The target is the PolC-type DNA polymerase III of Flavonifractor plautii, possibly a single domain of it: MTTLEVCYEFYLRGFHFDTISIYESEATKFKVTENGLLPPFTAVHGLGETAAIDTVEKRKKKTFISIEEFSMCCNKLSKTHIEQLKKLGAFAGMAETSQITLF

The starting binder is a nanobody, numbered sequentially along its chain rather than by an antibody scheme: QVQLQESGGGLVQAGGSLRLSCAASGSISSFNVMGWYRQAPGKLRELVAAIVSSGEIIYADSVKGRFTISRDNAKNTVYLQMNSLKAEDTAVYYCNAASLLGGVEYSYWGQGTQVTVSS

The two are predicted to dock like this:
């Protein structure tokens, strides 16, 4: 996605923030998207740079069907971090648990 | 409360330069993004330039290469250096600043400063 594809509604209303995304958020930097400024993982209280970098690396090759699957994959995230991501809407529409995926 | 104060607008001949400033005061000491919008008569307000706290900079295509945005975090101030001004740059320029604090979005606008470019 490029800055040239940002829609009128986004820029007519001024700067605003998108929902943090388990798939698209960067580790440490806000990212410009068509839906606003996408917060990084380090915008989550208590989530440090090392855990954020690890999360970005581990999510790259997966599509998650449950919060449990994401939490197991991105294992440097604490239970508190997962609850904060949940409250922030990062897992909207995702089931808490699913079939166990053998790795 | 946060207030944004723009300055530096005025009348300038085509080809000239102006430097806009926007100083933020009040309870928020830093912003995740600051920047400039403009609105010409009879047109929709449009983004001109933005600077994200991580250092990423965005320009509208119409101003790339002519305008430079910068930020002084110690003064909580954003600047827009406008060079090679054209008649189509005539507009009211508005400062906008936003922060995401504790999951809550805070966004503020200045009152605007007029830039008029004569041919």
């Amino acid at each position: 996605m490029t800055t040239l594809e940002v829609c009128y509604e986004f820029y007519l209303r001024g700067f605003h923030f998108d929902t943090i995304s388990i798939y698209e958020s960067e580790a440490t930097k806000f990212k410009v998207t068509e839906n606003g400024l996408l917060p990084p993982f380090t915008a989550v209280h208590g989530l440090g740079e090392t855990a954020a970098i690890d999360t970005v690396e581990k999510r790259k090759k997966k599509t998650f069907i449950s919060i449990e699957e994401f939490s197991m994959c991105c294992n440097k995230l604490s239970k508190t971090h997962i609850e904060q991501l949940k409250k922030l809407g990062a897992f909207a529409g995702m089931a808490e648990t699913s079939q166990i995926t053998l790795f | 409360q946060v207030q944004l104060q723009e300055s530096g607008g005025g009348l300038v001949q085509a080809g000239g330069s102006l430097r806009l400033s926007c100083a933020a005061s009040g309870s928020i000491s830093s912003f995740n993004v600051m920047g400039w919008y403009r609105q010409a008569p009879g047109k929709l307000r449009e983004l001109v330039a933005a600077i994200v706290s991580s250092g990423e900079i965005i320009y509208a295509d119409s101003v790339k290469g002519r305008f430079t945005i910068s930020r002084d975090n110690a003064k909580n101030t954003v600047y827009l250096q406008m060079n090679s001004l054209k008649a189509e740059d005539t507009a009211v320029y508005y400062c906008n600043a936003a922060s995401l604090l504790g999951g809550v979005e805070y966004s503020y606008w200045g009152q605007g400063t007029q830039v008029t470019v004569s041919s």

The site is a largely hydrophobic surface made of the target's helical Tyr11 and Leu12, the loop from Gly14 to Phe17, and the loop residues Lys29, Phe30, Val32, Leu37 and Pro39. The nanobody covers it with all three CDRs and with framework residues, including Tyr37, Leu47 and Trp109. All structures and outcomes here are computed, so they are plausible predictions that no experiment has checked.

## Candidate 1: A50V

Predicted affinity after A50V stands below that of the starting sequence, our initial parent. Ala50 in CDR2 rests against the target's Phe15, and with valine the complex cannot be placed reliably. There may be no room for a branched side chain beside that ring.

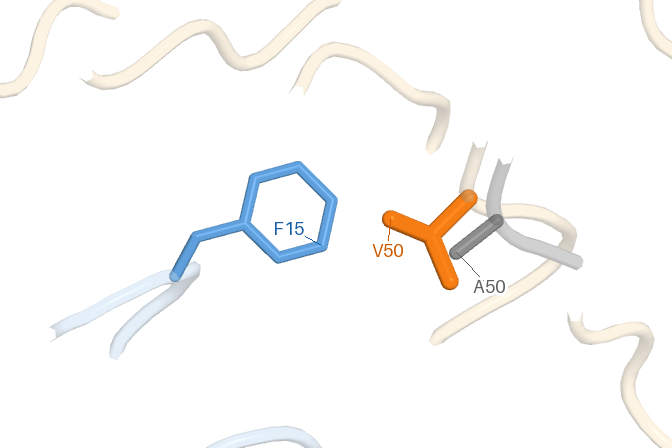
A50V beside target Phe15, with the old side chain gray, the new one orange and target residues blue. Only one of the repeated predictions is pictured each time, with dashes for its possible hydrogen bonds; only those that persist from model to model count as bonds in the text.

## Candidate 2: I58W

Following I58W, the modelled complex shows impaired binding. Ile58 in CDR2 leans on the target's Val32, whereas tryptophan finds no stable partner, perhaps because it is too bulky. A new contact between binder Leu44 and target Tyr8 does not compensate.

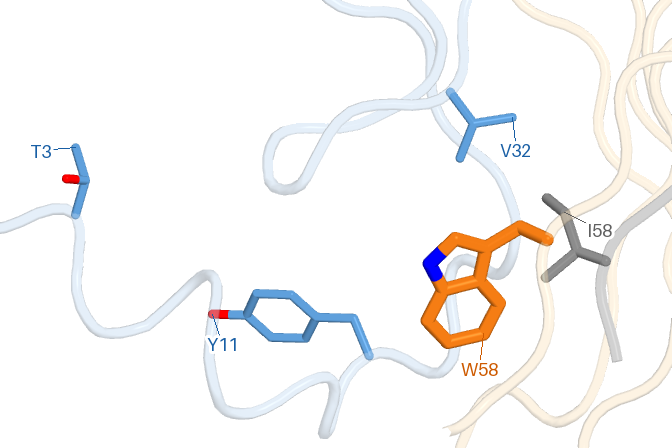
I58W with target Thr3, Tyr11 and Val32.

## Candidate 3: N32L

What N32L does is reduce predicted binding. Leucine at this CDR1 position touches the target's Phe17 and Phe30, as asparagine does. Binder Val33 and Val52 gain contacts with those rings, but Ser54 leaves target Lys29 and Leu100 leaves target Pro39. The extra hydrophobicity seems to rearrange the fit without tightening it.

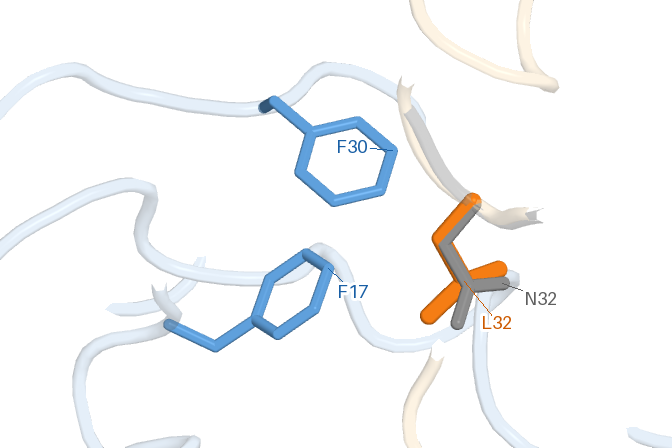
N32L with target Phe17 and Phe30, the old binder superposed on the new pose.

## Candidate 4: L100P

Predicted affinity after L100P falls far below that of the parent sequence. Leu100 in CDR3 lies against the target's Phe17 and Pro39, and the proline variant has no dependable binding mode. Proline shortens the reach and constrains the backbone, and either could be responsible.

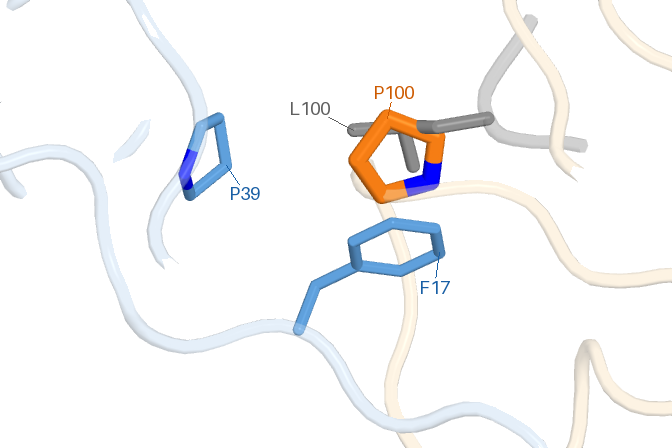
L100P with target Phe17 and Pro39.

## Candidate 5: S54A

Following S54A, predicted binding is essentially unchanged. Ser54 in CDR2 sits against the target's Lys29, which alanine only grazes. The hydroxyl apparently contributes little, and the parent keeps its serine.

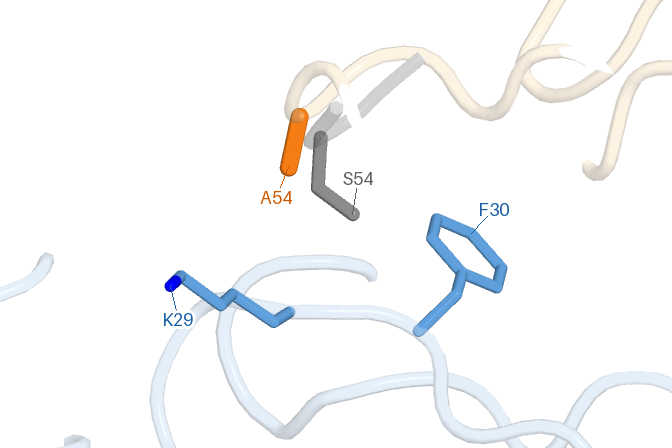
S54A with target Lys29 and Phe30.

## Candidate 6: V33W

V33W reduces computed binding. Tryptophan keeps this CDR1 valine's contacts with the target's Phe15 and Leu37, but the nanobody shifts. Despite gains elsewhere, binder Tyr37 and Leu47 both lose target Tyr11, and Leu47 also loses Phe15. The large ring probably levers the framework away.

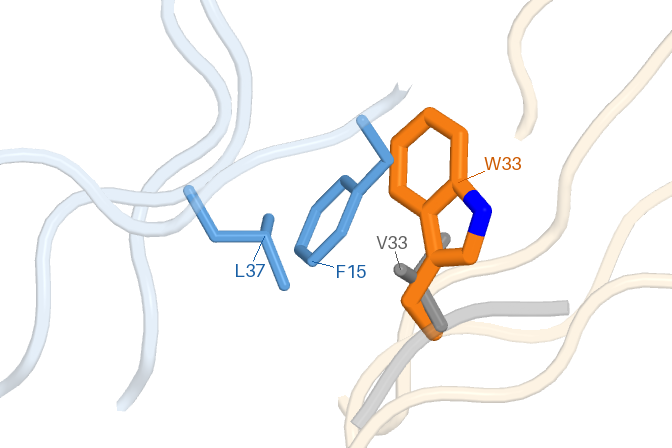
V33W with target Phe15 and Leu37.

## Candidate 7: G35T

Affinity after G35T is predicted to stand below the parent's. Gly35, at the end of CDR1, only brushes the target's Phe15, yet threonine leaves the docking uncertain. The space above the glycine may need to stay empty.

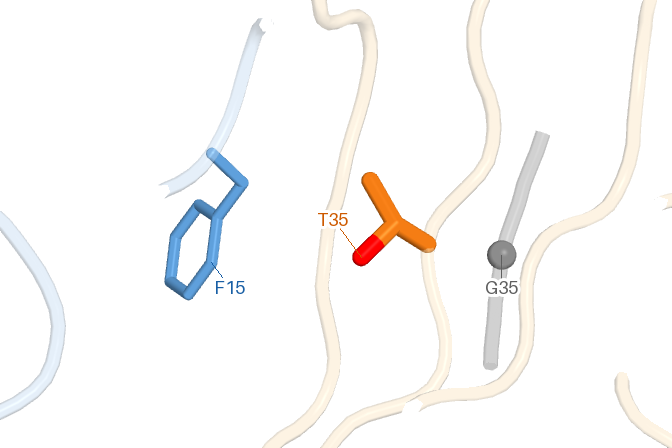
G35T with target Phe15.

## Candidate 8: I58H

Following I58H, the complex shows about the same predicted binding. Histidine gives up isoleucine's contact with target Val32 and just reaches Cys7, while binder Leu44 loses target Leu12. The Val32 contact therefore looks dispensable, although the parent retains Ile58.

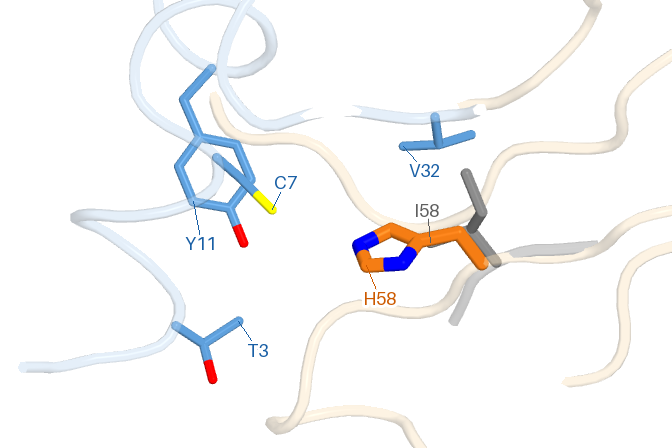
I58H with target Thr3, Cys7, Tyr11 and Val32.

## Candidate 9: L100W

What L100W does is boost predicted binding. Tryptophan keeps leucine's contacts with the target's Phe17 and Pro39 and extends to Phe30, Ala43 and Leu88. The broad indole appears to fill a hydrophobic hollow that leucine only partly occupies. Elsewhere, binder Tyr37 gains a hydrogen bond to the target's Phe15 backbone, and Leu44 loses target Leu12. This candidate becomes the parent sequence.

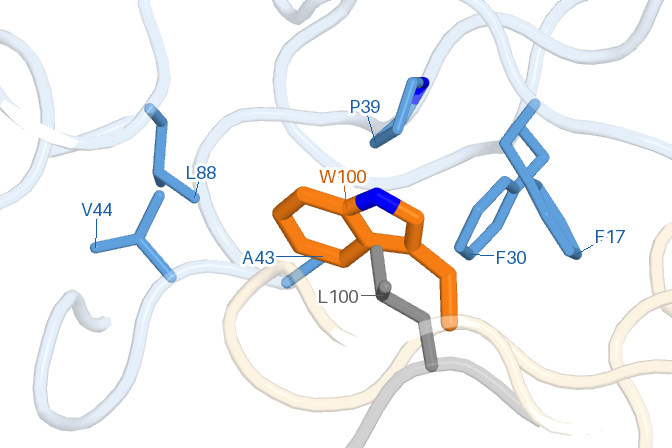
L100W with target Phe17, Phe30, Pro39, Ala43, Val44 and Leu88.

## Candidate 10: V33T

Predicted affinity after V33T stands below that of the new parent. Threonine still meets the target's Leu37 but loses Phe15. Binder Ile58 picks up that ring, while Tyr37 and Asn96 stop packing against it and Asn96 loses its hydrogen bond to the Phe15 backbone. Since threonine has nearly valine's shape, polarity is the likely problem.

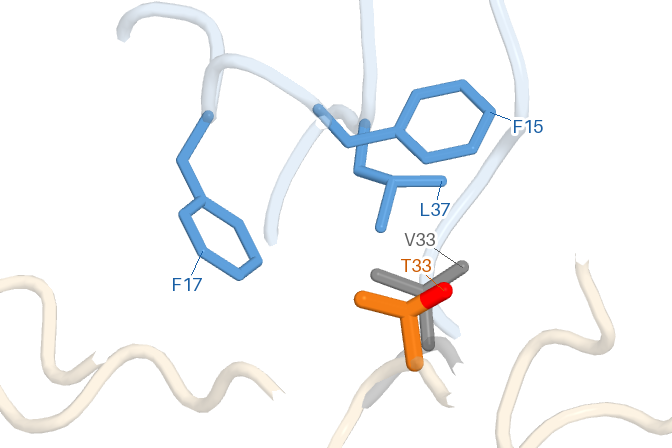
V33T with target Phe15, Phe17 and Leu37.

## Candidate 11: G35D

Following G35D, modelled binding is impaired. Aspartate, like glycine, hardly reaches the target's Phe15, and binder Asn96 loses both its packing and its hydrogen bond there. Binder Ile58 now meets Phe15, and Gly102 forms a main-chain hydrogen bond with target Ala43, but these apparently cannot make up the loss.

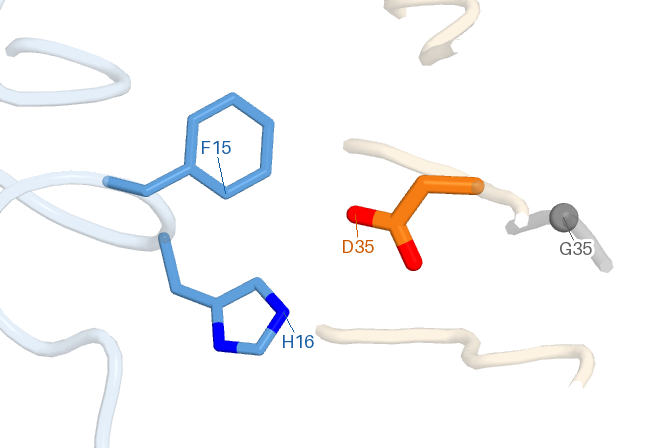
G35D with target Phe15 and His16.

## Candidate 12: A98P

A98P sharply reduces predicted binding. Ala98 in CDR3 sits against the target's Phe17, and with proline no convincing complex emerges. Proline's ring and missing amide hydrogen could distort the stretch that carries binder Asn96 and Trp100.

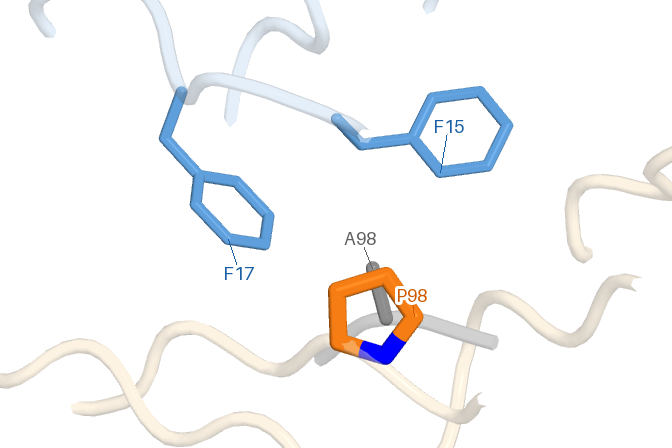
A98P with target Phe15 and Phe17.

## Candidate 13: W100M

Computed affinity after W100M stands below the parent's. Methionine still touches the target's Phe17, Phe30, Pro39 and Ala43, but no longer Leu88. A slim, flexible chain presumably fills the hollow less completely than a rigid indole.

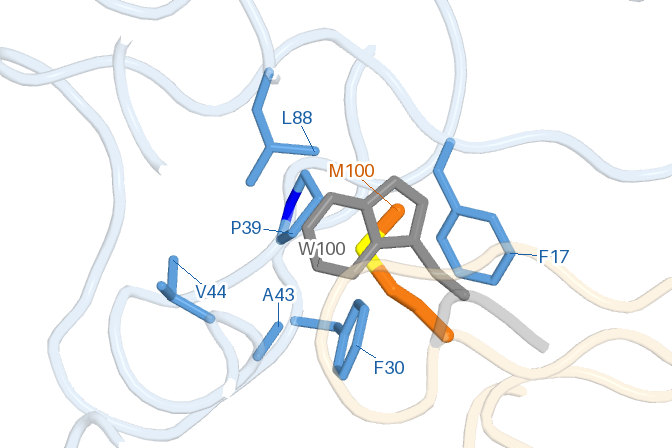
W100M with target Phe17, Phe30, Pro39, Ala43, Val44 and Leu88.

## Candidate 14: G35E

Following G35E, the complex shows weaker predicted binding. Unlike glycine, glutamate reaches the target's His16 and hydrogen-bonds to it, and binder Gly102 bonds to the backbone of target Ala43. However, the nanobody moves, and its Val33 and Tyr37 come off Phe15. The new polar contacts seem a poor exchange for that grip.

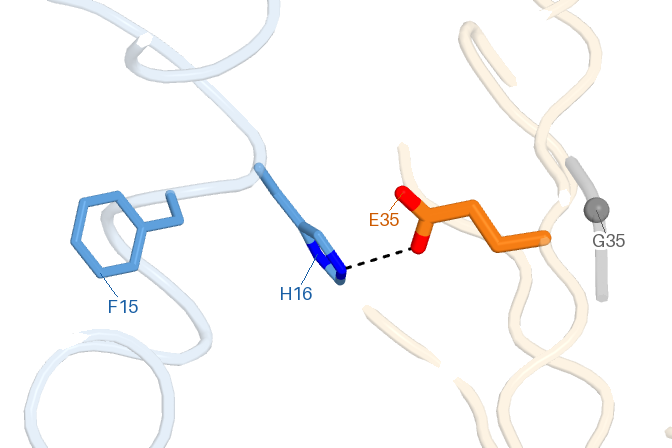
G35E with target Phe15 and His16.

## Candidate 15: V33D

What V33D does is cut predicted binding severely. Valine's neighbors on the target are Phe15 and Leu37, and with aspartate the nanobody has no well-defined position. Burying a charge between those nonpolar residues is probably too costly.

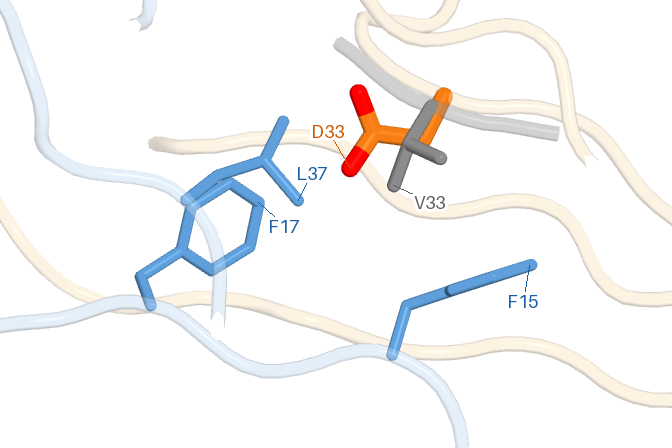
V33D with target Phe15, Phe17 and Leu37, the variant superposed on the earlier design's pose.

## Candidate 16: G35S

Predicted affinity after G35S is lower than the parent's. Serine makes no lasting target contact, and the binder shifts. Its Gly102 bonds to the backbone of target Ala43, but Tyr37 stops packing against target Phe15 and Asn96 loses that residue altogether. Even a small side chain here seems to disturb how Phe15 is held.

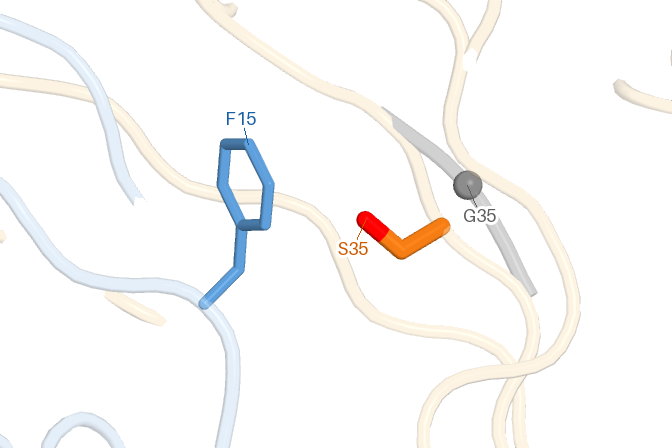
G35S with target Phe15.

## Candidate 17: A98T

Following A98T, modelled binding is greatly impaired. Threonine preserves alanine's contact with the target's Phe17, but nearby binder Asn96 loses its packing and hydrogen bond with target Phe15. As with proline, the position may simply be too tight for more than a methyl group.

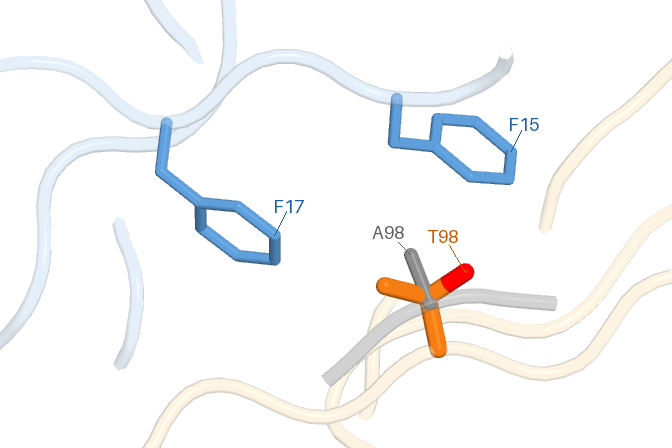
A98T with target Phe15 and Phe17.

## Candidate 18: N32F

N32F reduces predicted binding by a wide margin. Phenylalanine meets the same target residues as asparagine, Phe17 and Phe30, while binder Tyr37 moves its hydrogen bond from the target's Phe15 backbone to that of Phe10. These contacts do not explain so large a drop, though the leucine result also suggests that hydrophobic bulk is unwelcome here.

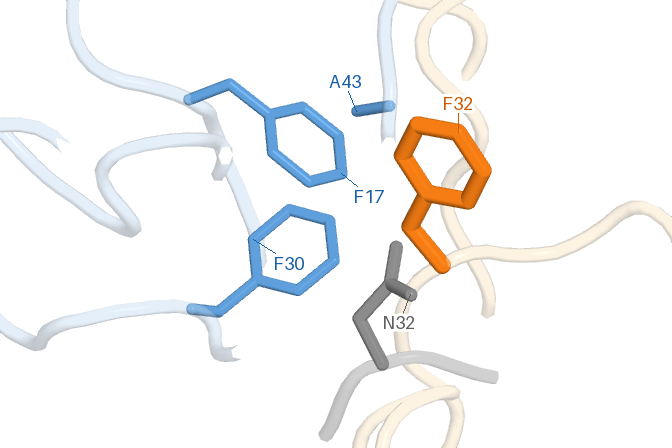
N32F with target Phe17, Phe30 and Ala43.

## Candidate 19: N96H

Predicted affinity after N96H stands above that of the parent sequence. At the base of CDR3, histidine keeps asparagine's packing and backbone hydrogen bond with the target's Phe15 and also lies against Gly14. Binder Ala98 gains contact with Phe15, and Tyr37 moves its hydrogen bond from the target's Phe15 backbone to that of Tyr11. The imidazole probably suits this loop because it adds a flat surface while still hydrogen-bonding. The substitution is kept.

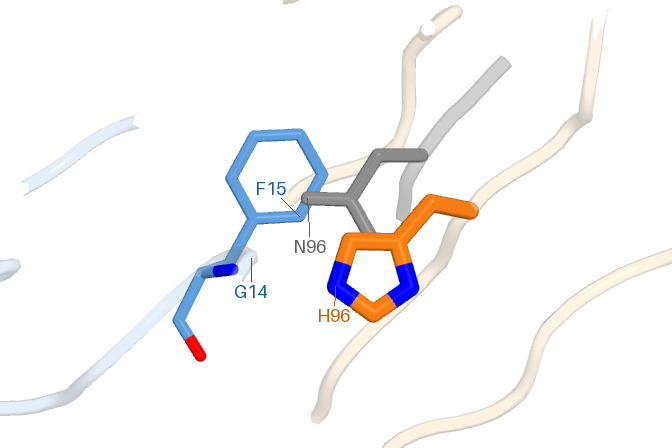
N96H with target Gly14 and Phe15.

## The resulting design

The best design carries L100W+N96H: QVQLQESGGGLVQAGGSLRLSCAASGSISSFNVMGWYRQAPGKLRELVAAIVSSGEIIYADSVKGRFTISRDNAKNTVYLQMNSLKAEDTAVYYCHAASWLGGVEYSYWGQGTQVTVSS

It is predicted to bind far better than the starting nanobody, with moderate confidence in the modelled interface.

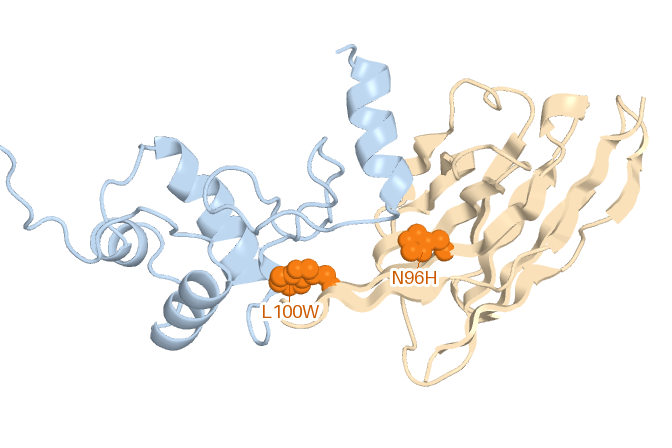
The whole final complex, with the target pale blue, the binder pale orange and the side chains changed by L100W+N96H as orange spheres.

## What this target wants

The predictions favor a binder that holds the target's Phe15 and Phe17 closely and fills the hollow lined by Phe17, Phe30, Pro39, Ala43 and Leu88. That hollow is best served by a large aromatic at binder position 100, where tryptophan outperforms leucine and methionine. Position 96 favors a side chain that both packs and hydrogen-bonds to the target's Phe15 backbone, with histidine ahead of asparagine. Framework Tyr37 also lies in this part of the interface, although it is never varied.

Around these anchors, the models prefer small binder residues: a compact hydrophobe, valine, at 33, glycine at 35, alanine at 50 and 98, and asparagine at 32. Position 54 tolerates alanine, and 58 tolerates histidine but not tryptophan. The predictions argue against proline at 98 or 100, polarity or bulk at 33, larger hydrophobes at 32, added bulk at 35, 50 or 98, and new hydrogen bonds gained at the expense of the hold on target Phe15.